# An antibody Fv against a DUF2789 domain-containing protein

The binder, an antibody Fv, covers a helix of a DUF2789 domain-containing protein and the loops beside it. This surface mixes acidic and basic side chains with aromatic and aliphatic ones.

Target: MDTSKHTFSTLFQQLGLAADSDSIEDFIVRYSPLPSEVALQDAPFWSDSQAQFLEEGLEDDSDWAEIIDELDARMRH

Starting design: VH: QVQLQESGAGLVKPSETLSLTCGVAGGFGSNDAWSWIRQPPGKGLEWIGEIFAKGVAYYNPSLKSRVTISVDTSKSQFSLKLSSVTAADTAVYYCARERGDDNGMYLIEYWGQGTLVTVSS VL: DIQMTQSPSILSASVGDRVTITCRASQSVRKYKAWYQQKPGKAPTLVIYDTSNLQSGVPSRFSGTESGTEFTLTISSLQPDDFATYYCQQYYRLPFTFGQGTKLEIK

Structure prediction before any mutation:
Amino acid sequence: MDTSKHTFSTLFQQLGLAADSDSIEDFIVRYSPLPSEVALQDAPFWSDSQAQFLEEGLEDDSDWAEIIDELDARMRH
Amino acid sequence: QVQLQESGAGLVKPSETLSLTCGVAGGFGSNDAWSWIRQPPGKGLEWIGEIFAKGVAYYNPSLKSRVTISVDTSKSQFSLKLSSVTAADTAVYYCARERGDDNGMYLIEYWGQGTLVTVSS
Amino acid sequence: DIQMTQSPSILSASVGDRVTITCRASQSVRKYKAWYQQKPGKAPTLVIYDTSNLQSGVPSRFSGTESGTEFTLTISSLQPDDFATYYCQQYYRLPFTFGQGTKLEIK
């Protein structure tokens, strides 16, 4: 049984974005820090489908919640 | 074809507020982004800031204390206000459309025709 | 802010020449580099993005390359329509910043 947890790479693949480590860092650098009043899923650069995925991924029993919370933390610095 | 059209007063007195509007033919997508850029006569280009369709704006730190960019998606317009202007703010002002690339990085793709704003007593 | 230093300021050339314009960033901007063309009295138009990708509708005589912190715009065989001012730009970090411009003139 595969027990791989989700990573930034698998998250960005799911978002349809370049998912190599350099591209992910470039994205985070560009858009950090998010304004404190803007939830991650409400950030302006997501498409509607990307925003929906992030919102659903934060639900209590989602496999994605941990990595999405980690992205959120990285985008607040 | 994307059309962008700047409009507003071409003459502004020192210490007053420069105010421009950009009309966007073709409407706004949910994650579209738009910029203001200026070019003093015979000089280079300076990015003023950007706004996304959802209303989040980012500004050039050199102008941040004086600049406000706003969007009205129902009118397919976005606007620039620059307060406390001086002769140094005389420039051609361009509105522009940005595009996100495959990395999610936004770049300036299409420019409006530009409008000259002169700051003079 | 990331400073973009462009050279030369003025370049004189003839139709048919191969010309090269150079831009240097004050720090790495990765691949996030663009070139714009501006004719007198007109708005800039995008020529190259992502360092070397041609914008739709741009002739194949235009190309972009990089080496280290420098990157270049090359026009392989200059045409009358190519006489204009060219600006490099980085879009790695805000604020977006431009080079000072290169005016390409008829010799």

All structures and binding outcomes described here come from computation, and none has been measured. Residues are numbered sequentially along each chain, not by an antibody scheme. Each design is made from, and compared with, the best one so far, called the parent.

## Around the start of the target helix

The first design has valine in place of heavy-chain Asn103, a CDR-H3 residue that only grazes target Leu17, Ala18, Ser23 and Phe27. It ranks level with the parent and is not kept. Valine rests against target Ser23, while heavy-chain Met105 loses contact with target Asp26 and heavy-chain Tyr106 loses its backbone hydrogen bond to target Arg30. Gain and losses may cancel.

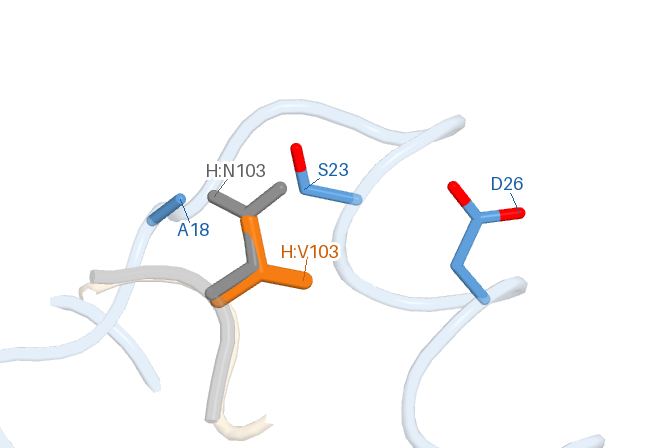
Valine (orange) in place of heavy-chain Asn103 (gray), with target Ala18, Ser23 and Asp26 in blue. Only one of the repeated predictions is pictured each time, with dashes for its possible hydrogen bonds; only those that persist from model to model count as bonds in the text.

In CDR-L1, asparagine is tried in place of light-chain Arg30, which forms salt bridges with target Asp22 and Asp26. The substitution is predicted to impair binding. Asparagine scarcely reaches Asp26, and heavy-chain CDR-H1 also loses contacts. New polar bonds elsewhere apparently cannot replace a positive charge beside two carboxylates.

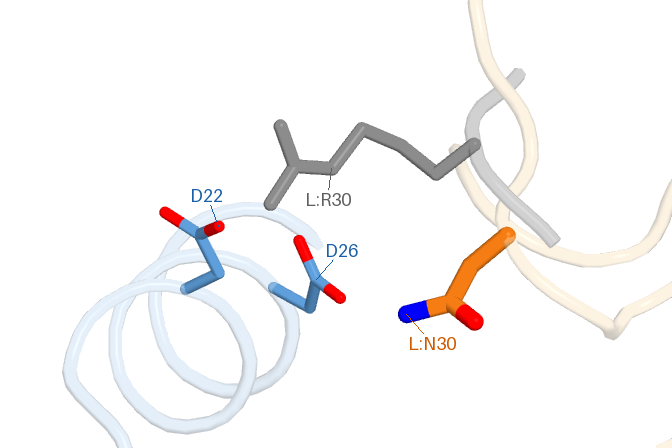
Asparagine in place of light-chain Arg30, with target Asp22 and Asp26.

## The heavy-chain loops across the helix and its flanks

Next comes leucine in place of heavy-chain Phe52, whose ring lies against target Pro44 and Phe45. This design ranks far worse. No reliable bound structure emerges, but the smaller, branched leucine probably cannot reproduce the flat face that suits proline and aromatic rings.

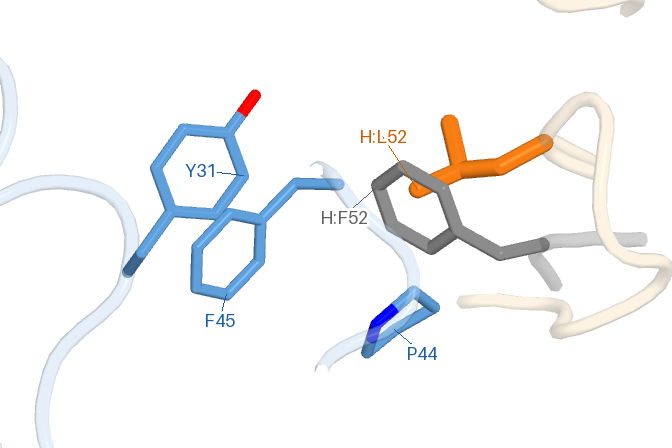
Leucine in place of heavy-chain Phe52, with target Tyr31, Pro44 and Phe45.

Heavy-chain Met105 lies against target Asp26 and Arg30, one helical turn apart. With arginine in its place, the Fv is expected to be a much weaker binder. The complex cannot be modelled with confidence, though repulsion from target Arg30 is a plausible cause.

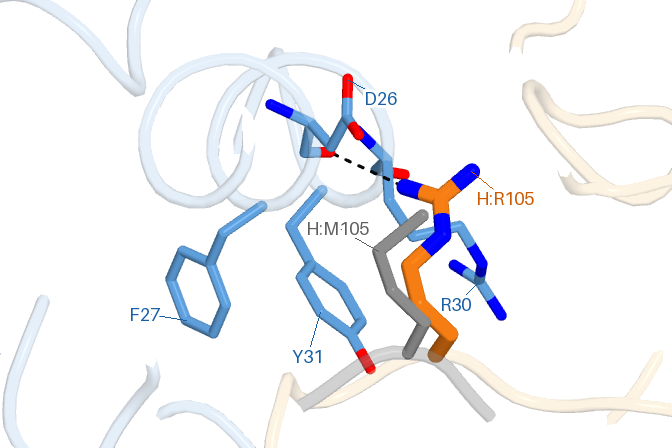
Arginine in place of heavy-chain Met105, with target Asp26, Phe27, Arg30 and Tyr31.

Glutamate in place of heavy-chain Met105 brings the opposite charge to the same two target residues. It ranks far worse, again without a dependable structure. Since both charges fare badly, the site probably favors a neutral, flexible side chain that is easily shielded from water.

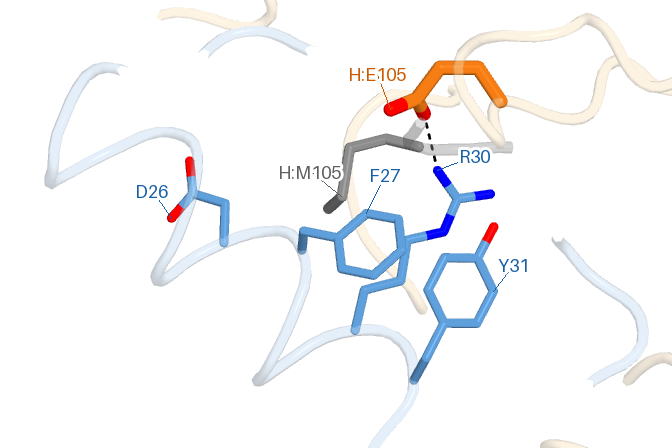
Glutamate in place of heavy-chain Met105, with target Asp26, Phe27, Arg30 and Tyr31.

Another design combines tryptophan in place of heavy-chain Asn31 with leucine in place of the lightly engaged heavy-chain Asn103. Asn31 hydrogen-bonds to the backbone of target Phe45 and also touches target Trp46 and Ser47. The modelled interface deteriorates sharply, leaving no trustworthy contacts. Tryptophan may be too bulky for this close approach, but the two effects cannot be separated.

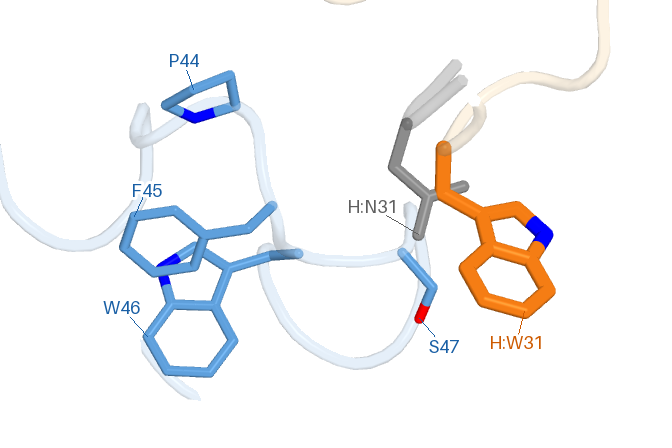
Tryptophan in place of heavy-chain Asn31, with target Pro44, Phe45, Trp46 and Ser47.

Tryptophan in place of heavy-chain Asn31 is then paired with lysine in place of light-chain Phe96, which touches target Arg30. The pair is predicted to impair binding severely, and the Fv's placement is uncertain. The recurring tryptophan is suspect, although it is not tested alone and lysine could repel the target arginine.

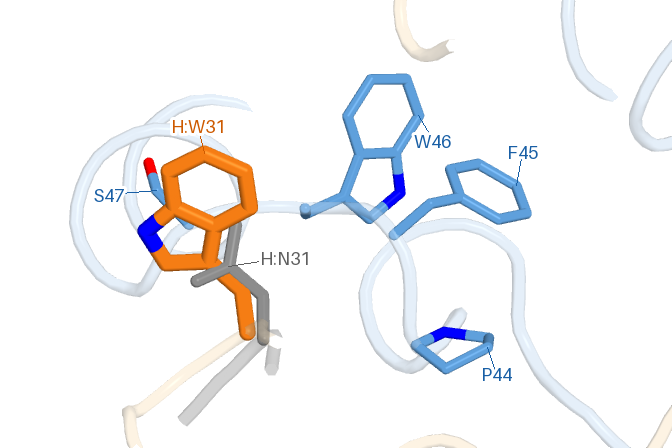
Tryptophan in place of heavy-chain Asn31, beside the target loop from Pro44 to Ser47.

Glutamate in place of heavy-chain Asn103 alters the residue that brushes target Leu17, Ala18, Ser23 and Phe27. The design ranks far worse and yields no convincing complex. As valine is tolerated here, the likely problem is negative charge near the acidic stretch around target Asp22 and Asp26.

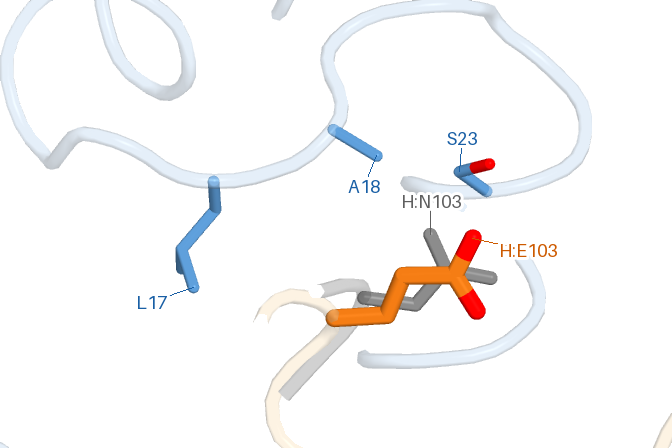
Glutamate in place of heavy-chain Asn103, with target Leu17, Ala18 and Ser23.

## CDR-L3 at target Asp26

With the starting design still the parent, arginine is tried in place of light-chain Tyr92, which rests against target Asp26. This substitution is predicted to improve binding, and the design becomes the parent. Arginine keeps the contact and adds a salt bridge to Asp26, while heavy-chain Asn103 settles against target Ala18. Better charge complementarity is the probable reason.

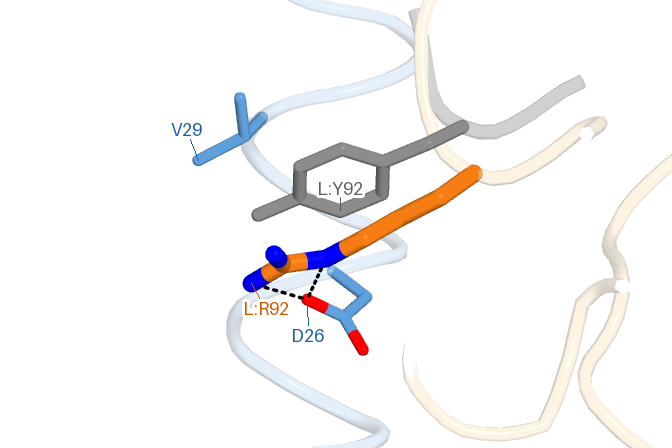
Arginine in place of light-chain Tyr92, with target Asp26 and Val29.

## Behind the heavy-chain contact surface

Heavy-chain Trp34 makes no consistent contact with the target. With phenylalanine in its place, the design ranks better, and the substitution is carried forward. Phenylalanine has no steady contact either, but heavy-chain Phe52 now meets target Tyr31. The smaller ring may act indirectly, letting neighboring loops settle differently.

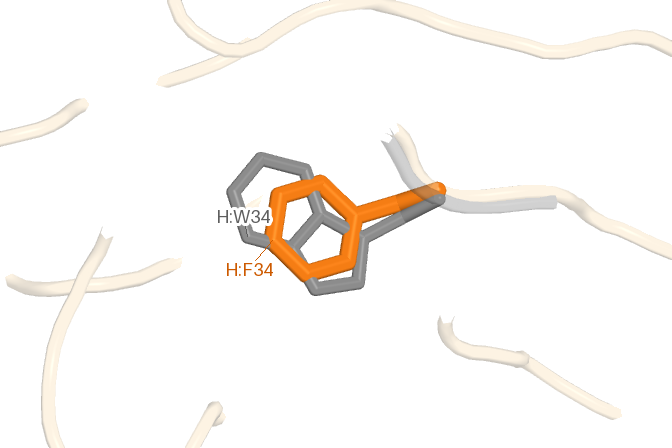
Phenylalanine in place of heavy-chain Trp34, with no target residue near enough to show.

## The target's aromatic cluster and Arg30

Leucine in place of heavy-chain Gly104 adds a side chain where the backbone hydrogen-bonds to target Tyr31. Predicted binding is essentially unchanged, and the parent stays. Leucine preserves the bond and nestles among target Leu17, Phe27, Phe45 and Trp46. Heavy-chain Tyr106 loses its contact with Phe45, however, so one hydrophobic interaction may simply replace another.

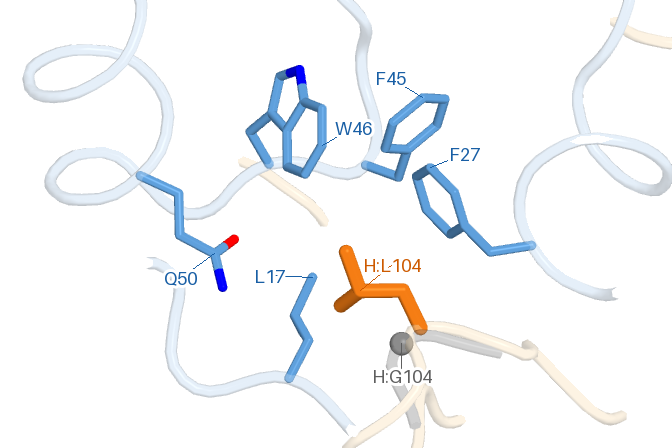
Leucine in place of heavy-chain Gly104, with target Leu17, Phe27, Phe45 and Trp46.

The next design has tyrosine in place of heavy-chain Asn103, now touching target Ala18, and leucine in place of light-chain Phe96, which touches target Arg30. It ranks about the same and is set aside. Tyrosine keeps the Ala18 contact, while leucine hardly reaches target Arg30, which gains a salt bridge to heavy-chain Glu50. Light-chain Arg30 trades bridges with target Asp22 and Glu25 for one with target Asp20. These shifts seem to balance.

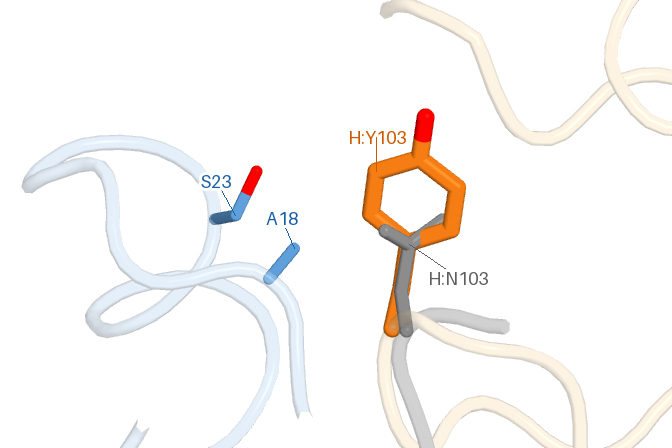
Tyrosine in place of heavy-chain Asn103, with target Ala18 and Ser23.

Leucine in place of heavy-chain Gly104 returns alongside asparagine in place of light-chain Leu94. The glycine bonds to target Tyr31, and Leu94 lies against target Arg30. The modelled interface improves, making this design the parent. Leu104 enters the same hydrophobic cluster, and target Arg30 gains a hydrogen bond with Asn94 and a salt bridge with heavy-chain Glu50. Heavy-chain Asn31 exchanges packing for hydrogen bonds to the backbone of target Pro44 and Trp46, and heavy-chain Ser30 loses its bond to target Asp48.

Because Leu104 alone makes little difference, the gain appears to depend on Asn94, plausibly a better partner than leucine for a charged group. Whether it also needs Leu104 is unknown.

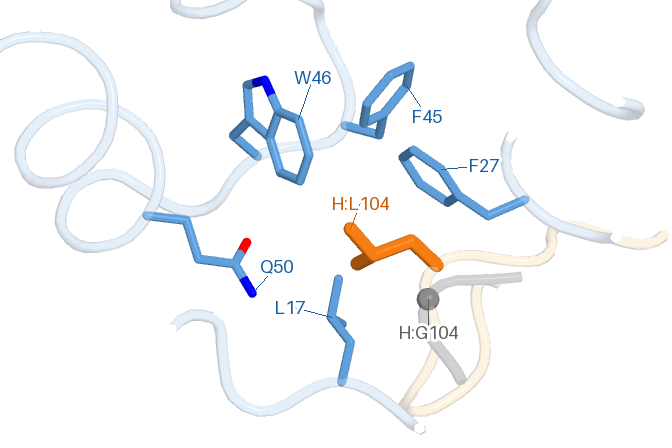
Leucine in place of heavy-chain Gly104, shown with target Leu17, Phe27, Phe45, Trp46 and Gln50.

## The edges of the interface and the acidic helix face

Phenylalanine is tried in place of heavy-chain Ser30, which now only skims target Pro44. The design is expected to bind about as well as the parent and is not adopted. The ring makes only glancing contact with target Asp48, suggesting that this position has little surface to bury.

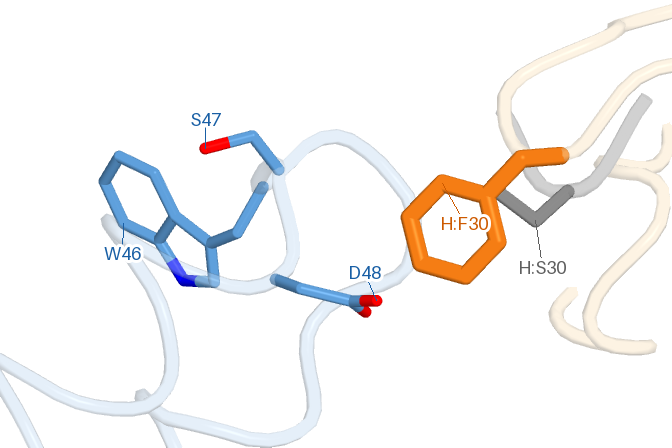
Phenylalanine in place of heavy-chain Ser30, with target Trp46, Ser47 and Asp48.

Glutamate in place of heavy-chain Asn103 is combined with tyrosine in place of light-chain Arg92. Asn103 touches target Ala18 and hydrogen-bonds to its backbone, while Arg92 touches target Val29 and forms a salt bridge with target Asp26. The design ranks far worse. Both new residues keep the packing, and the hydrogen bond survives, but the salt bridge disappears. Adding negative charge and removing positive charge probably both count against binding to this acidic region, though their shares are unresolved.

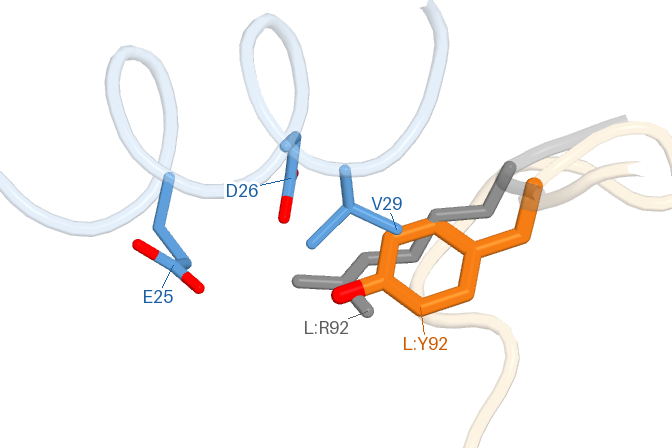
Tyrosine in place of light-chain Arg92, with target Glu25, Asp26 and Val29.

## The interface as a whole

The best design carries heavy-chain Phe34 and Leu104 with light-chain Arg92 and Asn94. It ranks far better than the starting design, and its interface is predicted with confidence.

Best design: VH: QVQLQESGAGLVKPSETLSLTCGVAGGFGSNDAFSWIRQPPGKGLEWIGEIFAKGVAYYNPSLKSRVTISVDTSKSQFSLKLSSVTAADTAVYYCARERGDDNLMYLIEYWGQGTLVTVSS VL: DIQMTQSPSILSASVGDRVTITCRASQSVRKYKAWYQQKPGKAPTLVIYDTSNLQSGVPSRFSGTESGTEFTLTISSLQPDDFATYYCQQYRRNPFTFGQGTKLEIK

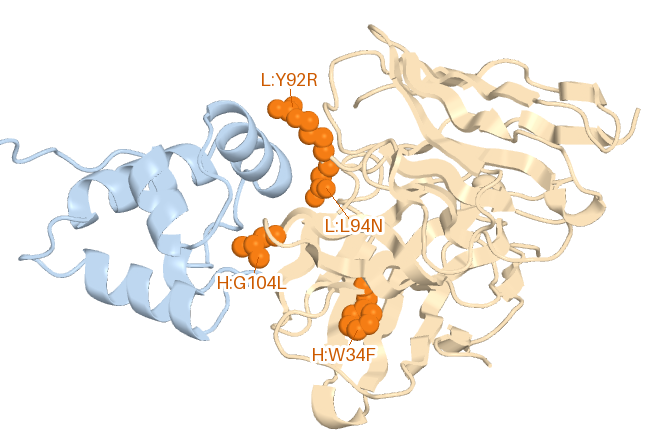
The whole complex, with the target pale blue, the binder pale orange and the substituted side chains as orange spheres.

The predictions favor positive charge facing target Asp26, supplied by arginines at light-chain positions 30 and 92. Around target Arg30 they favor neutral packing from heavy-chain Met105 and a polar partner at light-chain position 94. The latter is seen only together with heavy-chain Leu104, which occupies the target's hydrophobic cluster. Target Tyr31, Pro44 and Phe45 appear to want an aromatic ring at heavy-chain position 52, with phenylalanine preferred over tryptophan at heavy-chain position 34, away from direct contact. The small, polar heavy-chain Asn31 suits the backbone of the adjoining target loop.

Heavy-chain position 30 tolerates phenylalanine, and heavy-chain position 103 some neutral replacements, without predicted gain. The models argue against either charge at heavy-chain position 105, glutamate at heavy-chain position 103, and loss of the heavy-chain Phe52 ring or of the light-chain arginines facing target Asp26. Tryptophan at heavy-chain position 31 also looks unfavorable, although that evidence comes only from paired substitutions.